The target is the N-terminal domain of a GspE-type protein, named for the type II secretion system, from a Nitrospiraceae bacterium. The site is mostly helical, with adjoining loops, and mixes nonpolar and charged side chains.

Target sequence: MDNPILFGRFLVREGKISEKELLEVSKIQTEINRSFAVVALEGGFIGPEDFKAAIAYQRQKGIRFRDALTELKIADDETVGKIDKAQKDNAVRLGELLVKRGAITEEGLGDALNDFKEKGTVGYGE

Starting antibody Fv, heavy and light chains: VH: QVQLVQSGSELKKPGASVKVSCKASGYDKTGFHSNWVRQAPGQGLEWMGWIHEVANAETYAQGFTGRFVFSLDTSVSTAYLQISSLKAEDTAVYYCARRPPYQDDGGTYARDLHVWGQGTTVTVSS VL: DIQMTQSPSTLSASVGDRVTITCRASQSVFKFLAWYQQKPGKAPKLLIYKASNLQSGVPSRFSGSGSGTEFTLTISSLQPDDFATYYCQQGLGSVFTFGQGTKLEIK

This is the structural model for those sequences.
């Protein structure tokens, strides 16, 4: 449900924001929101040697960083869940950024989210 | 838990260089890293940037991208700030500081500075 | 970079007073704001993180509020130990910035 790339594309398709606005906000969001791997390390859930091992394993196996953590037994499912929560609790959503930058109003965002839930699932497969 | 102990005060002439050290002691879960903060006499705090051991990445604030160099020696748990071509306006107290790990109360991680060194006064005069 | 502006620059108050210090950001920093206390000759001490969370060991008379662009630090009943300079700091992205500081003088 909470897929900012898909919602952002929907907003552009519906003419609610421009492609340029979407690109600008997506770059800002990337600078604000930390990846799972960064949260795992900088949040203190794993150490630097384990981080390096998981990155190398991820690259060798072509899997997600979180799956590298569990396959290497660096973190269990409970710890991965804590990392997910930490990432989520400190994330800023695309809609929040769009409102704060004035690209859409709070009311417009609410309407667009409702429309996305109805229209986005039907017309998404394009 | 982690303590930061900085090297002693320095008196330098214009054009010289100085290297301030910051040794970490105690437990550290977030990987080795350091922020640097400057405070000129009678002035406020200026965040200069930070360095983290894992990404080999340094971030320098605007105004600190030239003569200021951060480095780490993880083998002795020590961060360094080197200032070259010293000018009188470099006279200040220089602090090292660390970003916190994840806090169980749903708090922010890595977005503030919870442990500080005692400061190193660098005086640049003819 | 995001500019942080504190007001007032200097504040005089008596022991027992309720004191507020304001921090304004040039753009939204959401909830990612911290408050620090610094006494003369000492390193800053973290008081408040994530706008309103009290750091461990900080007296409960300190509190923080706000989000977006405007934030306040409140001392509910000023004590002699509270003479210091106070700084806000935004931590939204990869770059931190501090406010210019508020000097609290106790009569």
């Amino acid at each position: 449900m909470d897929n900012p790339i898909l919602f952002g594309r929907f907003l552009v398709r519906e003419g609610k924001i421009s492609e340029k606005e979407l690109l600008e906000v997506s770059k800002i969001q990337t600078e604000i929101n930390r990846s799972f791997a960064v949260v795992a390390l900088e949040g203190g859930f794993i150490g630097p040697e384990d981080f390096k091992a998981a990155i190398a394993y991820q690259r060798q196996k072509g899997i997600r960083f979180r799956d590298a953590l569990t396959e290497l037994k660096i973190a269990d499912d409970e710890t991965v869940g804590k990392i997910d929560k930490a990432q989520k609790d400190n994330a800023v959503r695309l809609g929040e950024l769009l409102v704060k930058r004035g690209a859409i109003t709070e009311e417009g965002l609410g309407d667009a989210l409702n429309d996305f839930k109805e229209k986005g699932t039907v017309g998404y497969g394009e | 838990q982690v303590q930061l102990v900085q090297s002693g005060s320095e008196l330098k002439k214009p054009g010289a260089s100085v290297k301030v050290s910051c040794k970490a002691s105690g437990y550290d879960k977030t990987g080795f890293h350091s922020n640097w903060v400057r405070q000129a006499p009678g002035q406020g705090l200026e965040w200069m940037g930070w360095i983290h051991e894992v990404a080999n990445a340094e971030t320098y604030a605007q105004g600190f991208t030239g003569r200021f160099v951060f480095s780490l020696d993880t083998s002795v748990s020590t961060a360094y700030l080197q200032i070259s071509s010293l000018k009188a306006e470099d006279t200040a107290v220089y602090y090292c500081a660390r970003r916190p790990p994840y806090q169980d109360d749903g708090g922010t991680y890595a977005r503030d500075l919870h442990v500080w060194g005692q400061g190193t006064t660098v005086t640049v005069s003819s | 970079d995001i500019q942080m502006t504190q007001s007032p620059s200097t504040l005089s108050a008596s022991v027992g007073d309720r004191v507020t210090i304001t921090c304004r950001a040039s753009q939204s920093v959401f909830k990612f704001l911290a408050w620090y206390q610094q006494k003369p000759g000492k390193a800053p001490k973290l008081l408040i993180y994530k706008a309103s969370n009290l750091q461990s060991g900080v007296p409960s008379r300190f509190s923080g509020s706000g989000s977006g662009t405007e934030f306040t630090l409140t001392i509910s009943s000023l004590q002699p130990d509270d003479f210091a300079t106070y700084y806000c700091q935004q931590g939204l992205g990869s770059v931190f910035t501090f406010g210019q500081g508020t000097k609290l003088e106790i009569k």

Numbering runs sequentially along each chain. All structures and binding outcomes here come from computation, not experiment. Each candidate mutates the template, the best design so far.

## Candidate 1

Problem: If we swap in heavy p.Ala110Pro and light p.Leu92Val, does the modelled grip change?

Solution: Yes, it loosens greatly. Heavy Ala110 in CDR-H3 grazes target Arg34 and Glu42, while light Leu92 in CDR-L3 meets target Ile32. The mutant cannot be placed reliably. Proline may strain the loop, or valine may fall short.

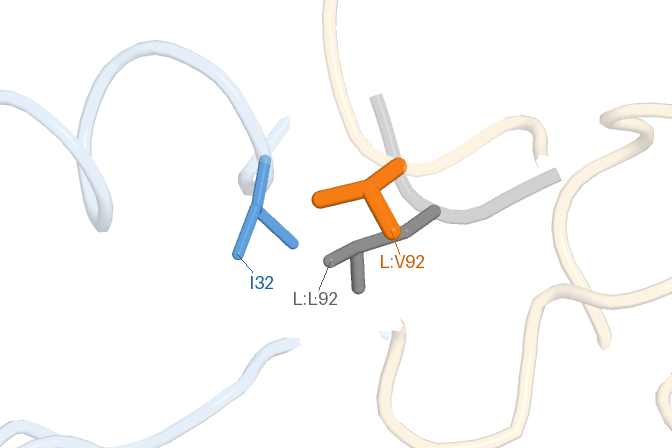
Light p.Leu92Val by target Ile32, with the old side chain gray, the new orange and the target blue. Each close-up shows one of several predicted models, with close polar atoms joined by dashes; a bond that most other predictions lack is treated as absent in the text.

## Candidate 2

Problem: Is predicted binding stronger or weaker with heavy p.Arg99Gln and light p.Phe30Ser?

Solution: Much weaker, with no dependable pose. Glutamine should relieve CDR-H3's repulsion with target Arg34, but serine removes a CDR-L1 ring lying against target Val92, Glu96, Leu97 and Lys100. This pairing cannot separate the effects.

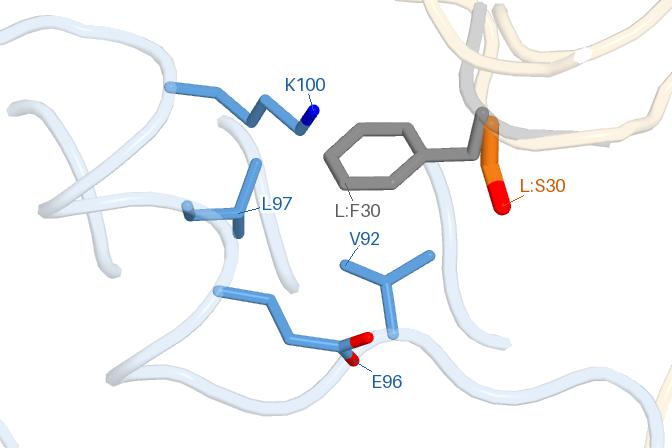
Light p.Phe30Ser overlaid on the template pose, with target Val92, Glu96, Leu97 and Lys100.

## Candidate 3

Problem: Where does heavy p.Tyr102Phe with light p.Phe30Trp rank in predicted binding?

Solution: Far below the template. Heavy Tyr102 in CDR-H3 rests against target Gly43, Phe45 and Ala86, with a backbone-to-backbone hydrogen bond to Gly43. The mutant's placement is uncertain; either the missing hydroxyl or the bulkier light-chain ring could be responsible.

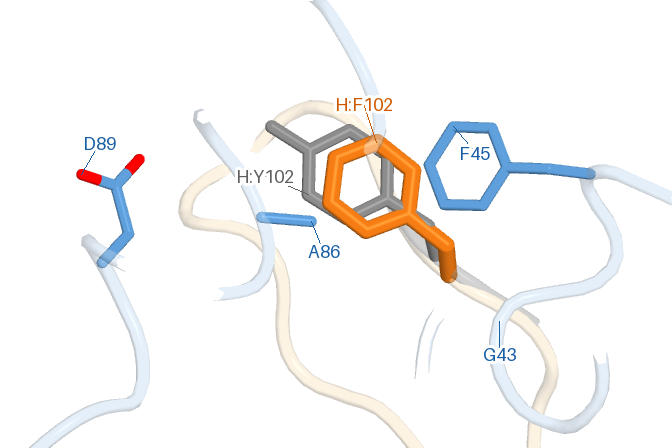
Heavy p.Tyr102Phe with target Gly43, Phe45, Ala86 and Asp89.

## Candidate 4

Problem: What happens to predicted affinity with light p.Ser28Thr and p.Leu92Ile?

Solution: It rises. Light Thr28 in CDR-L1 still touches target Lys100, and light Ile92 still meets target Ile32. Both new side chains branch near the backbone and may fit more snugly, but unchanged partners leave the gain unexplained. Both mutations enter the template.

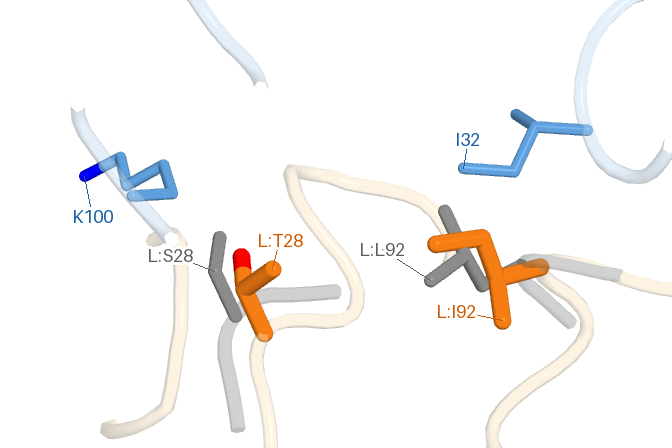
Light p.Leu92Ile and p.Ser28Thr with target Ile32 and Lys100.

## Candidate 5

Problem: Do heavy p.Trp50Ala and p.Tyr109Trp alter the modelled hold?

Solution: Yes, it weakens sharply. In CDR-H2, alanine loses heavy Trp50's faint touch on target Glu42. In CDR-H3, Trp109 keeps tyrosine's contacts with target Val39 and Asn90 but drops Arg34 and Gly43. The binder moves, separating heavy Gly107 from target Asn90 and light Thr28 from target Lys100. Either size change could unsettle it.

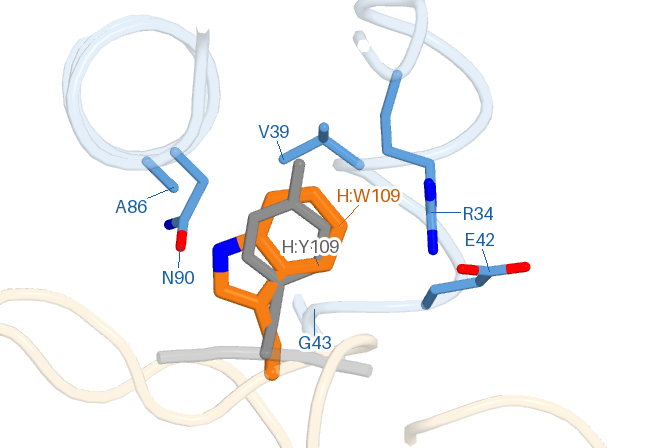
Heavy p.Tyr109Trp with target Arg34, Val39, Glu42, Gly43, Ala86 and Asn90.

## Candidate 6

Problem: Stronger or weaker: which describes predicted binding with heavy p.Glu53Pro?

Solution: Far weaker. Heavy Glu53 in CDR-H2 leans on target Pro48, whereas the mutant has no trustworthy placement. Proline may lack the reach or distort the loop.

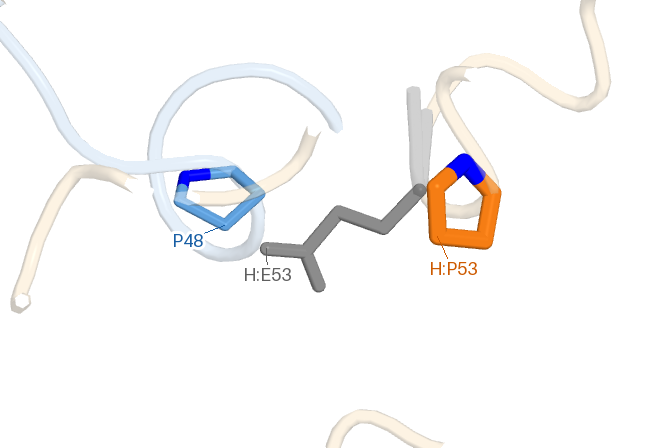
Heavy p.Glu53Pro overlaid on the template pose, with target Pro48.

## Candidate 7

Problem: How does light p.Phe30Ser alone rank in computed binding?

Solution: Far below the template, again without a reliable pose. Small, polar serine probably cannot cover target Val92, Leu97 and the carbon stretches of Glu96 and Lys100. This mutation alone could account for candidate 2.

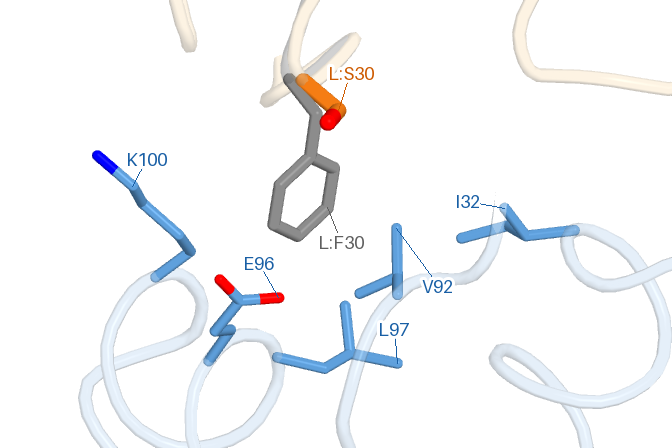
Light p.Phe30Ser overlaid on the template pose, with target Ile32, Val92, Glu96, Leu97 and Lys100.

## Candidate 8

Problem: How does predicted affinity respond to heavy p.Pro101Leu and light p.Phe30Glu?

Solution: It falls steeply, and the pose is unresolved. Heavy Pro101 only brushes target Gly43 but may brace CDR-H3. Glutamate would put charge on a largely nonpolar patch beside target Glu96. Either could hurt.

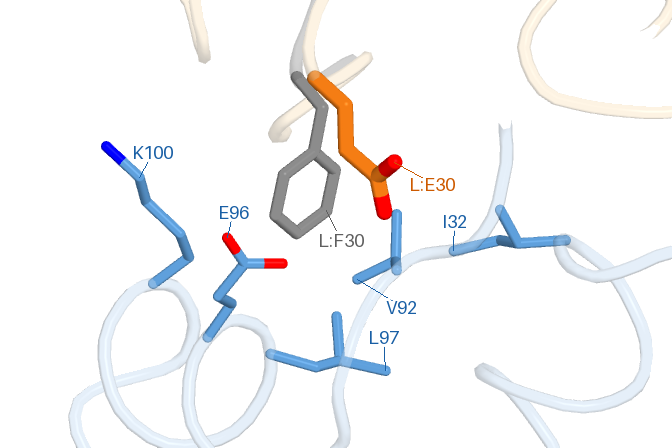
Light p.Phe30Glu overlaid on the template pose, with target Ile32, Val92, Glu96, Leu97 and Lys100.

## Candidate 9

Problem: With heavy p.Glu53Leu, does the modelled binder hold on differently?

Solution: Yes, far less well. Leucine loses target Pro48 and the binder repositions. Heavy His52, Tyr102 and Gly107 part from target Leu41, Ala86 and Asn90, respectively. Taken with candidate 6, this suggests that glutamate's shape or polarity helps seat CDR-H2.

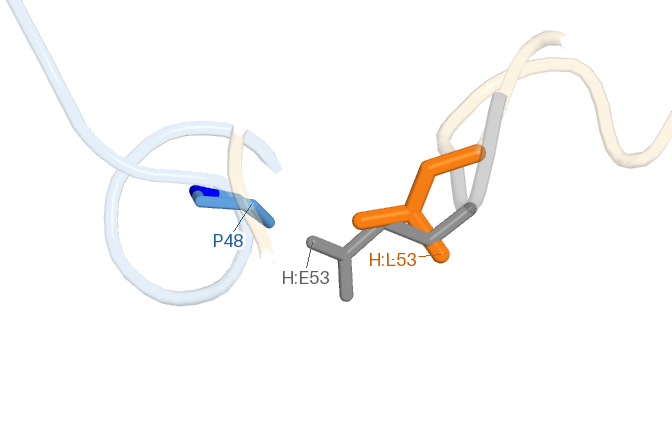
Heavy p.Glu53Leu with target Pro48.

## Candidate 10

Problem: Does heavy p.Tyr102Arg make predicted binding stronger or weaker?

Solution: Much weaker. Arginine merely skims target Gly43, giving up the backbone bond and the packing against Phe45 and Ala86. Heavy Tyr109 also leaves target Gly43, while heavy Gly107 and light Lys50 lose hydrogen bonds to target Asn90 and Asp89, respectively. A flexible, charged side chain seems unsuited to this nonpolar spot.

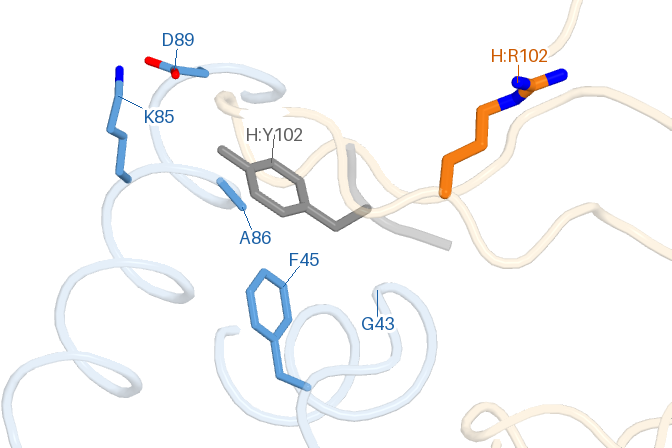
Heavy p.Tyr102Arg with target Gly43, Phe45, Lys85, Ala86 and Asp89.

## Candidate 11

Problem: Where do light p.Phe30Met and p.Phe32Lys place the design in predicted binding?

Solution: Far below the template, with no convincing pose. Both CDR-L1 rings contact target Val92, and light Phe32 also meets target Asn90. Methionine lacks a flat face and lysine adds charge, so either may spoil the packing.

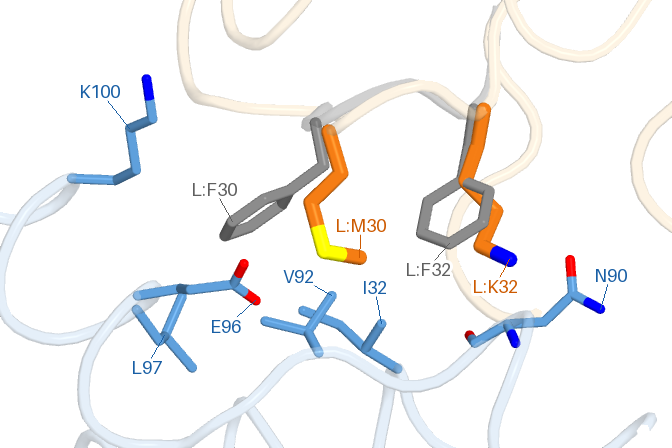
Light p.Phe30Met and p.Phe32Lys overlaid on the template pose, with target Ile32, Asn90, Val92, Glu96, Leu97 and Lys100.

## Candidate 12

Problem: What do heavy p.Tyr102Ile and light p.Gly93Arg do to predicted affinity?

Solution: It falls. Isoleucine keeps tyrosine's backbone bond and its packing with target Gly43, Phe45 and Ala86. In CDR-L3, where glycine grazes target Glu31 and Arg34, arginine lies against Glu31 and Ile32 and forms a salt bridge to Glu31. These contacts do not explain the decline.

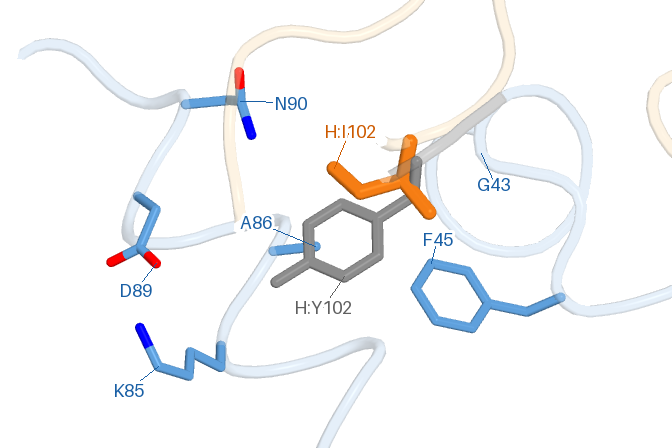
Heavy p.Tyr102Ile with target Gly43, Phe45, Lys85, Ala86, Asp89 and Asn90.

## Candidate 13

Problem: If we introduce light p.Lys50Ser, does the modelled grip change?

Solution: Yes, it tightens. In CDR-L2, serine gives up lysine's hydrogen bond to the backbone of target Asp89 and makes no lasting contact. Heavy Gly107 and Tyr109 also release target Asn90 and Arg34, respectively. However, heavy Tyr102 now rests against target Asp89 and hydrogen-bonds to target Lys85, which gains a salt bridge from heavy Asp104. Removing a long, positive side chain may let CDR-H3 settle there. The mutation joins the template.

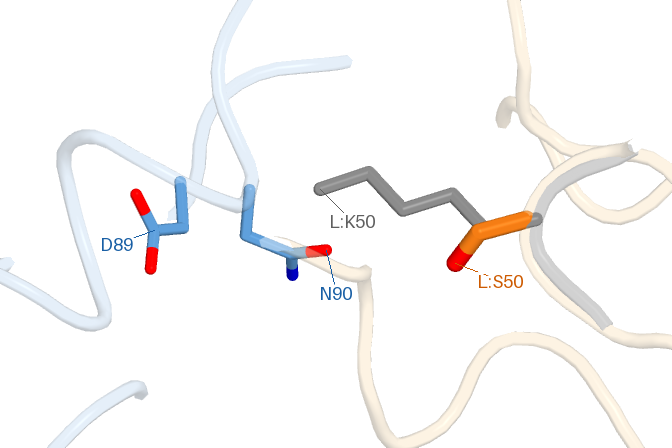
Light p.Lys50Ser with target Asp89 and Asn90.

## Candidate 14

Problem: Is binding predicted to be stronger or weaker with heavy p.Ala110Ser?

Solution: Far weaker. Serine loses alanine's slight contact with target Arg34 and Glu42. Heavy Arg99 gains a salt bridge to target Glu42, and heavy Tyr109 a hydrogen bond to target Arg34. But heavy Tyr102 moves against target Gly44, losing Ala86 and its bonds to Gly43 and Lys85. Alanine probably helps maintain the loop's shape.

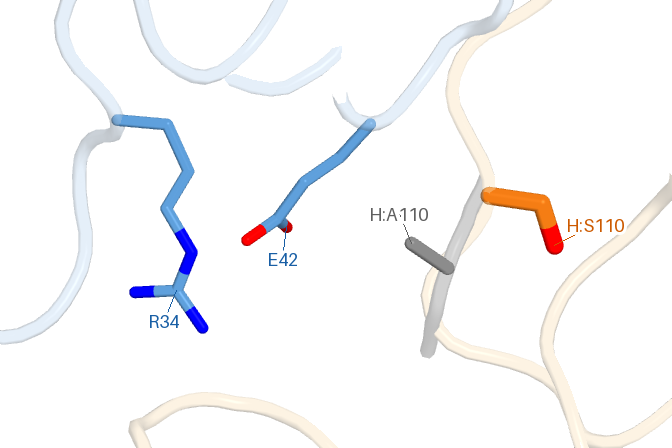
Heavy p.Ala110Ser with target Arg34 and Glu42.

## Candidate 15

Problem: How does heavy p.Thr30Trp with light p.Ile92Phe rank in predicted binding?

Solution: Far below the template, and its position is unclear. Heavy Thr30 in CDR-H1 skirts target Leu41 through Gly44, while light Ile92 meets target Ile32. Either larger ring could crowd the interface.

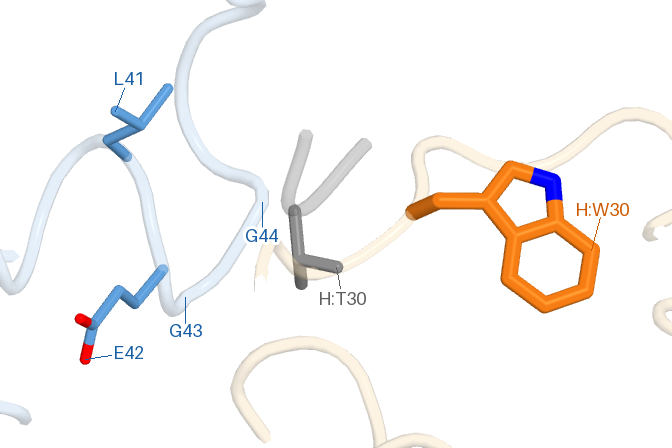
Heavy p.Thr30Trp with target Leu41, Glu42, Gly43 and Gly44.

## What the predictions favor

Candidate 13 is the best design, carrying light p.Ser28Thr, p.Lys50Ser and p.Leu92Ile. It is predicted to bind far better than the start, with moderate confidence in its interface.

Final sequence: VH: QVQLVQSGSELKKPGASVKVSCKASGYDKTGFHSNWVRQAPGQGLEWMGWIHEVANAETYAQGFTGRFVFSLDTSVSTAYLQISSLKAEDTAVYYCARRPPYQDDGGTYARDLHVWGQGTTVTVSS VL: DIQMTQSPSTLSASVGDRVTITCRASQTVFKFLAWYQQKPGKAPKLLIYSASNLQSGVPSRFSGSGSGTEFTLTISSLQPDDFATYYCQQGIGSVFTFGQGTKLEIK

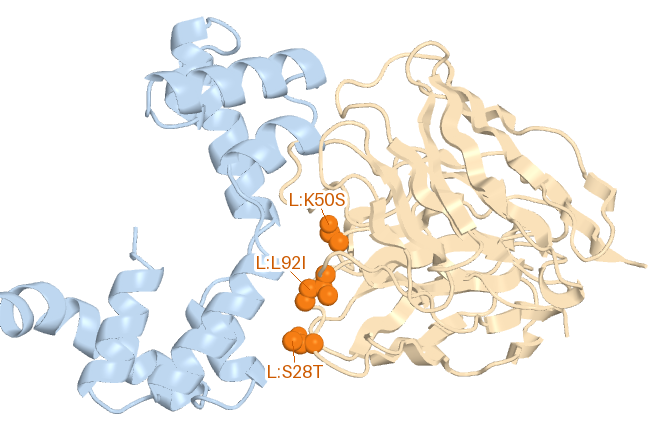
The final complex, target pale blue and binder pale orange, with side chains that differ from the start as orange spheres.

The predictions favor tyrosine at heavy 102, covering target Gly43, Phe45 and Ala86 while bonding to Lys85 and Asp89, with acidic heavy Asp104 nearby. They also favor phenylalanine at light 30 over target Val92 and Leu97. Light Phe32 and heavy Tyr109 and Arg111 surround target Asn90, while heavy His52, Glu53 and Val54 cover the patch of target Leu41, Pro48 and Phe51.

The models prefer small serine to lysine at light 50, and threonine at light 28 paired with isoleucine at light 92. They disfavor serine at light 30 or heavy 110, arginine at heavy 102, and proline or leucine at heavy 53. Avoid trading this packing and loop shape for an extra salt bridge, which does not by itself ensure better predicted binding.